# A minibinder against a Rhizobium toxin

The target is a toxin from Rhizobium: MSYRLTRRAADNIREIYRRGTEIFGEAQAEAYHLHLEYVFELIADNPQISPERTEITPPARVHPAGSHLVIYRLKDNGDVIIIAVPNARADWQDNFG

The starting binder: GMSAKDIIDEFLKKNAKNPEFRRTLAKDEGQTVEVPPPKKGKGKASDRERFLRLMRAVPKAAN

In silico complex, binder last:
């Protein structure tokens, strides 16, 4: 099944790769990205694998991926939209400066 | 360590009421880019290369 990325999710994914390469080198950054891709595909194939969280308005689903979280929605038309891939331990404020 | 559920609960406890988090999640489904599934083919390097190629094609966010 396919999935869609928002601009924010795509930017999150690029920054994860860039920082991972800088800190750990290309081999580890590539392995981590392959894991992220695996998780995105798992979500696309099983969109209800994580429950909706009503702390988020409108509700969104949250699934772990390594040291990050995948925030996504399953739309009524069946689309899976990956909205953001934040670091699980970072304050949201740090992502906006 | 903490379980996956505990990590998610803590993240949401810290962030769900943050105004910027709320604004971001309230309007998140503007422009999106479709990522098709990788085709069953030879070599996992091919799938990774395709993924990276697609990521380079996605427009960068305006700041």
């Amino acid at each position: 099944m396919s999935y869609r990325l928002t601009r924010r999710a795509a930017d999150n994914i690029r920054e994860i790769y860039r920082r991972g390469t800088e800190i750990f080198g290309e081999a580890q950054a590539e392995a981590y990205h392959l894991h992220l891709e695996y998780v995105f595909e798992l979500i696309a194939d099983n969109p209800q694998i994580s429950p909706e969280r009503t702390e988020i308005t409108p509700p969104a689903r949250v699934h772990p991926a390594g040291s990050h979280l995948v925030i996504y929605r399953l739309k009524d038309n069946g689309d899976v939209i990956i909205i953001a891939v934040p670091n699980a331990r970072a304050d949201w404020q740090d992502n906006f400066g | 360590g903490m379980s996956a559920k505990d990590i998610i609960d803590e993240f949401l406890k810290k962030n769900a009421k943050n105004p910027e988090f709320r604004r971001t999640l309230a309007k998140d489904e503007g422009q999106t880019v479709e990522v098709p599934p990788p085709k069953k083919g030879k070599g996992k390097a091919s799938d990774r290369e395709r993924f990276l190629r697609l990521m380079r094609a996605v427009p960068k966010a305006a700041n």

All structures and changes in binding described here are computed predictions, not measurements.

## 1. L25W, V35I, A62W

The combined L25W, V35I and A62W change is predicted to hurt binding, so the starting design remains the running best. In binder helix 2, Trp25 reaches target Ile71 and Trp92 but loses leucine's backbone hydrogen bond to target Arg73. Binder Phe11 and Phe21 leave Ile71, perhaps crowded out. Binder Ile35 keeps valine's contacts, while Trp62 settles against target Arg7 and Ala10.

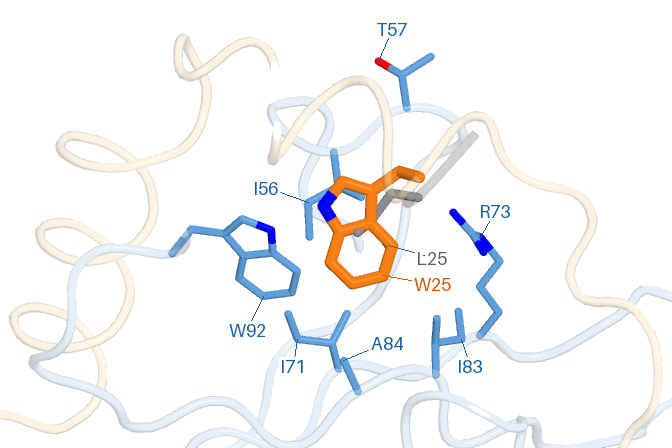
L25W, with the old side chain gray, the new one orange, and target residues including Ile56, Ile71, Arg73 and Trp92 blue. Only one of the repeated predictions is pictured each time, with dashes for its possible hydrogen bonds; only those that persist from model to model count as bonds in the text.

## 2. F11L, N15Y

Two helix 1 replacements, F11L and N15Y, greatly weaken predicted binding. Binder Phe11 had nestled among target Leu69, Ile71, Pro86, Ala88 and Trp92, while binder Asn15 hydrogen-bonded to the Trp92 backbone. The mutant cannot be placed reliably, so disruption of either interaction is only a plausible cause.

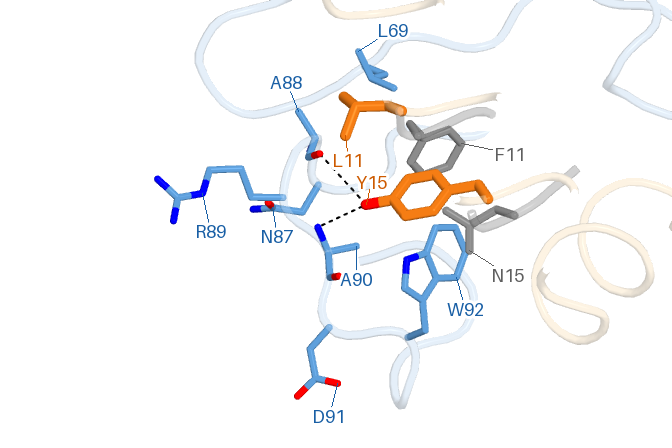
F11L and N15Y with target Leu69, Ala88, Asp91 and Trp92.

## 3. L12R, P37F, R48W

Once L12R, P37F and R48W are introduced, the design is expected to bind far more weakly. Binder Leu12 had touched target Arg53, Glu55 and Ile56, loop residue Pro37 lay against the target's N-terminus, and Arg48 in binder helix 3 paired with target Glu30. With no dependable model of this complex, the cause stays open.

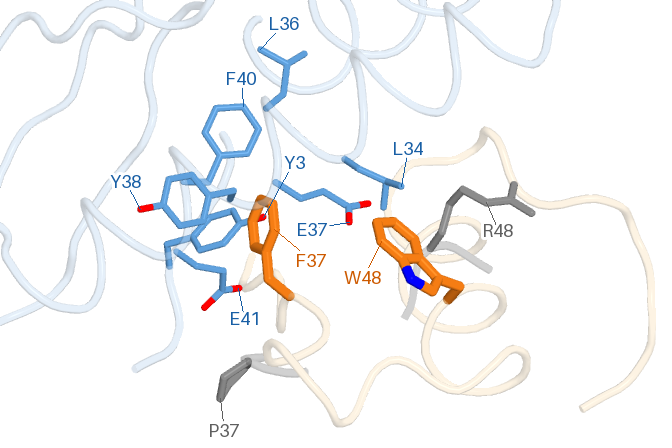
R48W and P37F laid onto the earlier design's pose, near target Tyr3, Leu34 and Glu37.

## 4. L12P, A61M

L12P with A61M seems to diminish predicted affinity sharply. Binder Pro12 loses leucine's contact with target Glu55, and binder Phe11 slips off target Ala88. Proline lacks an amide hydrogen and may distort helix 1, outweighing any benefit from binder Met61 resting against target Arg7.

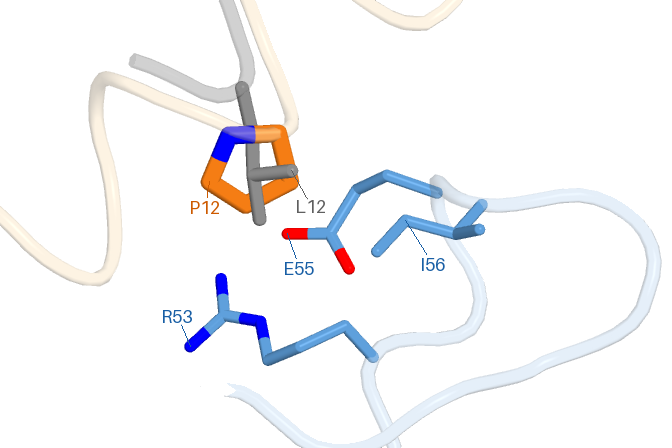
L12P beside target Arg53, Glu55 and Ile56.

## 5. D47H, R56M

Modelled binding with D47H and R56M holds about level, and neither is kept. In binder helix 3, His47 finds target Leu34, while Met56 gives up arginine's glancing contact with target Arg14. Hydrogen bonds come and go elsewhere, possibly cancelling out.

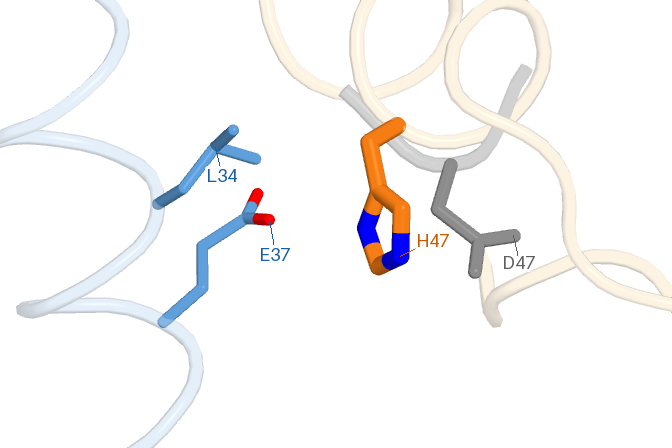
D47H beside target Leu34 and Glu37.

## 6. K14R, A62L

When you put K14R and A62L into the binder, predicted affinity rises, and this mutant becomes the running best. Binder Lys14 only grazed target Arg89 and Asp91; arginine hydrogen-bonds to the former's backbone and forms a salt bridge with the latter. In binder helix 3, Leu62 reaches target Arg14, which alanine did not. Either longer side chain could account for the gain.

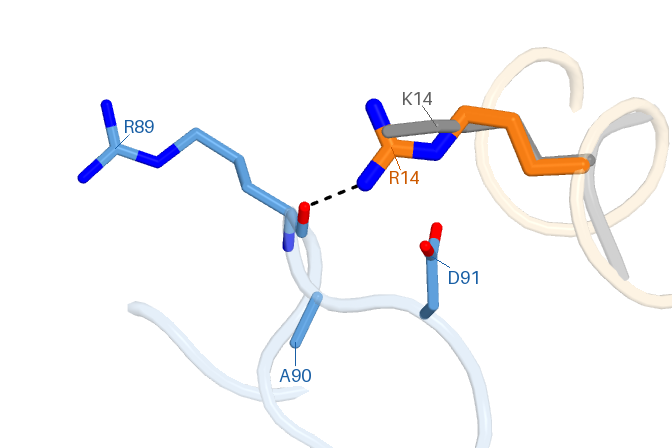
K14R beside target Arg89, Ala90 and Asp91.

## 7. D28E, Q31R, N63Q

The D28E, Q31R and N63Q changes help computed binding, and all join the running best. These are binder loop positions: 28 and 63 have no lasting target contact before or after, and 31 still just brushes target Leu5, Thr6 and Arg7. The contacts do not explain the improvement.

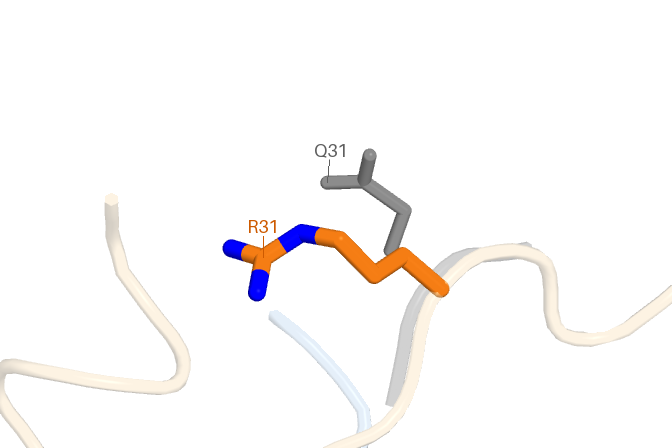
Q31R, with no target residue near enough to draw.

## 8. R50Y, A61D

A pair of helix 3 replacements, R50Y and A61D, weakens predicted binding. Binder Tyr50 still lies against target Glu37 but lacks arginine's complementary charge, and binder Arg53 loses its salt bridge to that glutamate. Binder Asp61 drops alanine's light contacts, perhaps because a carboxylate prefers water.

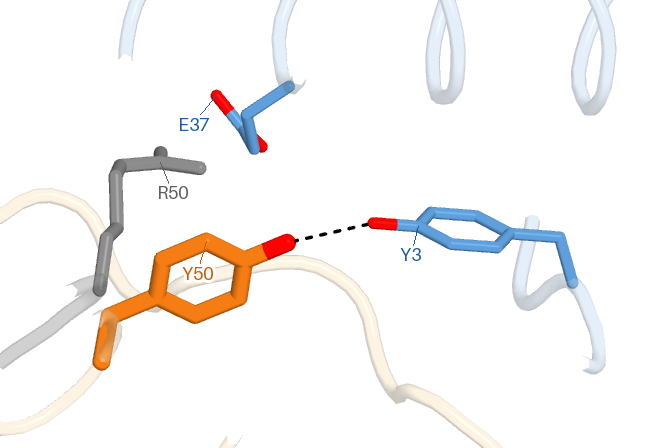
R50Y near target Tyr3 and Glu37, with the old binder laid onto the new pose.

## 9. V35A, V58P

With V35A and V58P introduced, the design becomes a much weaker binder in the prediction. Binder Ala35 loses the strand's backbone hydrogen bond to target Tyr3 and its packing against Tyr3 and Leu5. Binder Pro58 abandons target Ala10, Ile13 and Arg14, and may bend helix 3. Either loss could be costly.

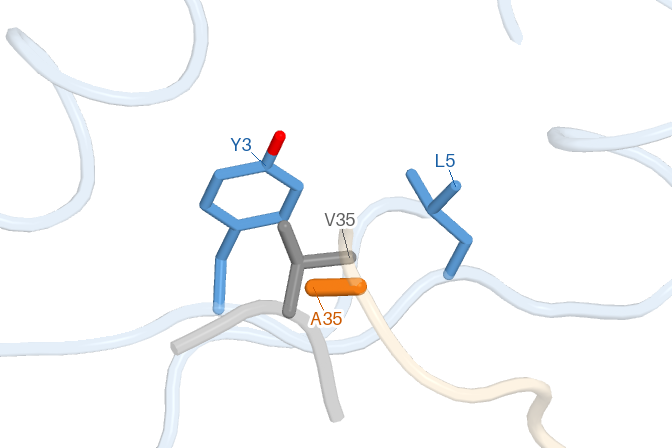
V35A beside target Tyr3 and Leu5.

## 10. K27R, E34K, A61V

K27R, E34K and A61V together appear to diminish computed affinity. Binder Val61 fits more closely than alanine against target Leu5, Thr6, Arg7 and Ala10, while binder Arg27 loses only a faint contact. On the binder's strand, Lys34 forfeits the hydrogen bond to target Ser2, which may be the greater cost.

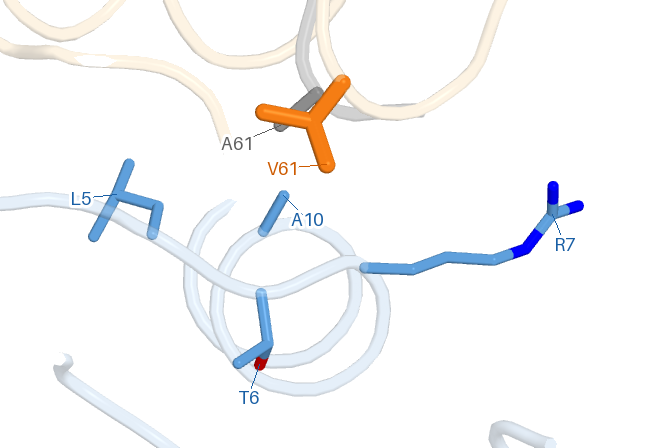
A61V among target Leu5, Thr6, Arg7 and Ala10.

## 11. E34D, P38Y

Predicted binding with E34D and P38Y worsens. Binder Asp34 keeps the hydrogen bond to target Ser2 and adds a salt bridge to target Arg4. Suspicion therefore falls on binder Tyr38, which largely loses proline's contact with target Glu41 and may loosen the loop, though neither replacement is tested alone.

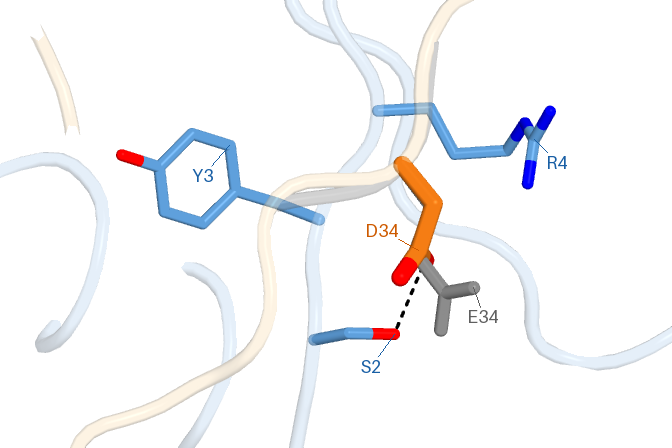
E34D beside target Ser2, Tyr3 and Arg4.

## 12. D9T, A57G

Put D9T and A57G into the binder, and expected affinity falls steeply. Binder Asp9 had formed a salt bridge with target Arg53, which neutral threonine scarcely reaches. Binder position 57 makes little contact either way, but glycine could destabilize helix 3.

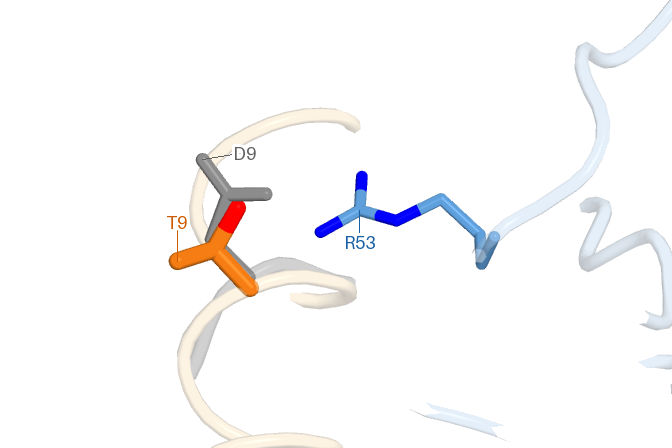
D9T beside target Arg53.

## 13. F51W, R53Y

The F51W and R53Y changes hurt modelled binding. Binder Phe51 had fitted against target Tyr17, Glu30, His33 and Leu34; tryptophan only skims His33 and Glu37, suggesting it is too large. Nearby in binder helix 3, Tyr53 cannot maintain arginine's salt bridge to target Glu37.

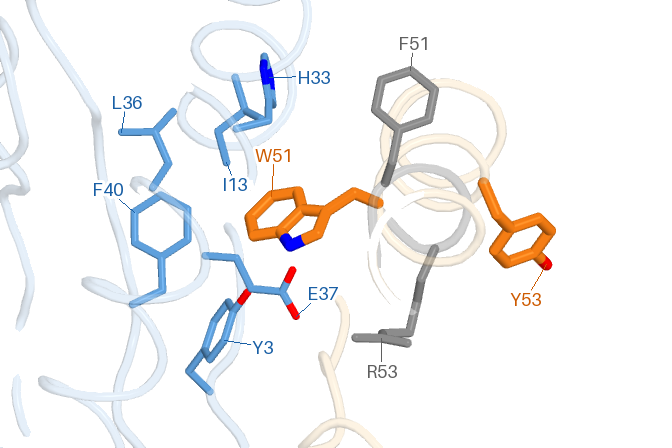
F51W and R53Y near target His33, Glu37 and Phe40, with the old binder laid onto the new pose.

## 14. A16D, L62Y

A16D in a binder loop and L62Y in helix 3 markedly weaken predicted binding. Binder Tyr62 gains hydrogen bonds to target Asp11 and Arg14 but leaves target Ala10. Binder Asp16 puts an acid where alanine met target Glu55, and binder Phe11 and Phe21 both lose target Ile71. That disturbed hydrophobic packing may outweigh the new bonds.

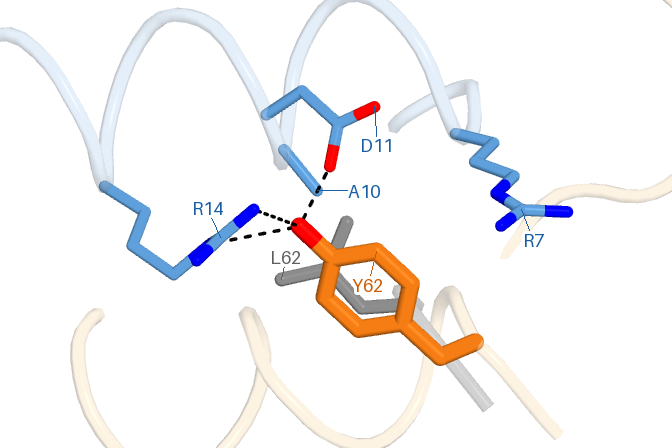
L62Y among target Arg7, Ala10, Asp11 and Arg14.

## 15. K5E, E20N

Once K5E and E20N are introduced, the design is predicted to bind about as tightly as before, and the running best stands. Binder position 5 stays off the interface. Binder Asn20 removes a like charge beside target Asp94, but binder Arg14 and Arg53 lose their salt bridges, possibly offsetting that relief.

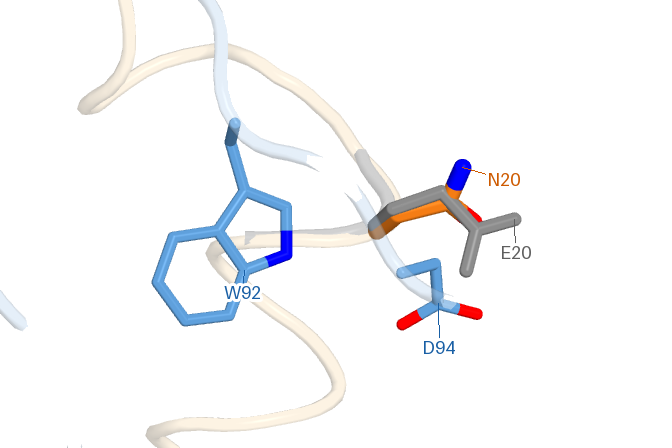
E20N beside target Trp92 and Asp94.

## 16. A4L, F11S

A4L with F11S seems to cut modelled affinity severely. Binder Leu4 touches target Pro64 just as alanine did. Binder Ser11 hydrogen-bonds to target Trp92 and the Ala88 backbone, but vacates the pocket lined by target Leu69, Ile71 and Pro86. Polar contacts apparently make a poor substitute for the buried ring.

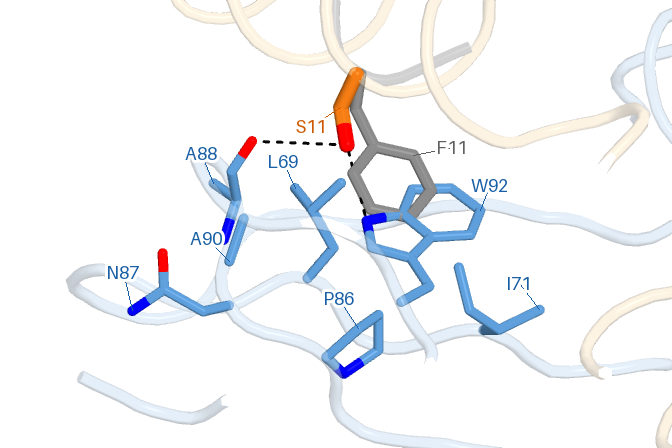
F11S with target Leu69, Ile71, Pro86, Ala88 and Trp92.

## 17. E10A, P59M

Predicted binding with E10A and P59M improves, and both enter the running best. Neither binder position has a persistent target contact, before or after. Elsewhere, binder Arg14 and Arg50 gain hydrogen bonds to the backbones of target Ala90 and Leu34, respectively. The effect is probably indirect: alanine suits helix 1, and removing proline may steady helix 3.

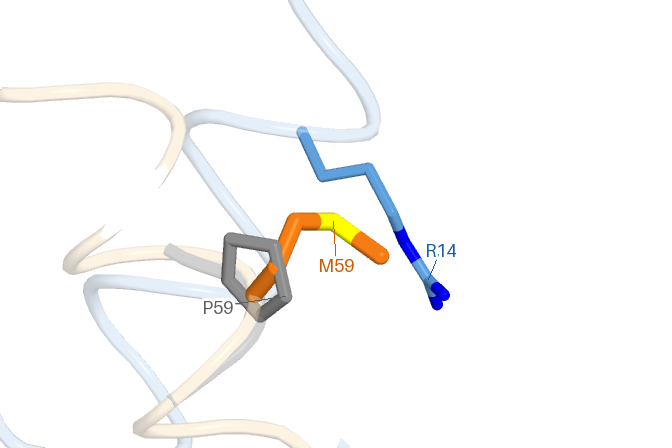
P59M near target Arg14.

## What the target favors

The overall best carries E10A, K14R, D28E, Q31R, P59M, A62L and N63Q. It is predicted to bind far better than the starting design, with a confidently modelled interface.

Its sequence: GMSAKDIIDAFLKRNAKNPEFRRTLAKEEGRTVEVPPPKKGKGKASDRERFLRLMRAVMKALQ

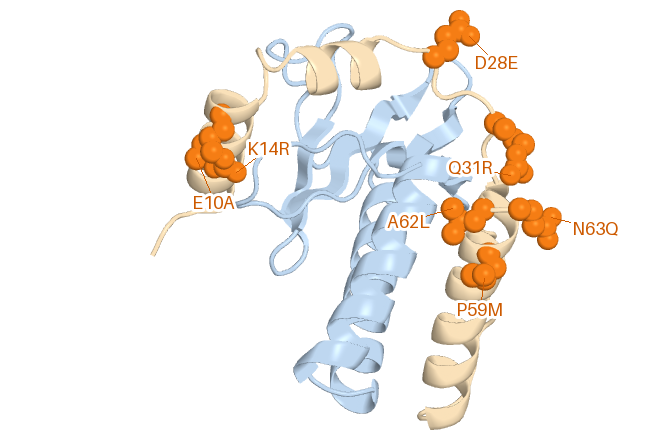
The final complex, with the target pale blue, the binder pale orange, and side chains that differ from the start as orange spheres.

The predictions favor preserving three contact regions, although every mutant combines replacements, so individual preferences are inferred. In binder helices 1 and 2, Phe11, Leu12, Phe21 and Leu25 supply hydrophobic side chains for the surface around target Ile56, Ile71 and Trp92. At its rim, the favored binder residues are an acid at 9 for target Arg53, arginine at 14 for target Asp91, and asparagine at 15 for the target's backbone.

Along the binder's strand, Val33 and Val35 pair with target Leu5 and Tyr3. A branched hydrophobic residue at 35, an acid at 34 and proline at 38 preserve this region's contacts.

In binder helix 3, the predictions favor nonpolar Phe51, Leu54, Met55, Val58 and Leu62 against the target's helices, with binder Arg50 facing target Glu37.

They disfavor introducing proline or glycine into helices, shrinking hydrophobic anchors, removing complementary charges, and putting bulky aromatics where smaller residues already fit. Extra hydrogen bonds alone do not ensure better predicted binding, while changes away from the interface can improve it.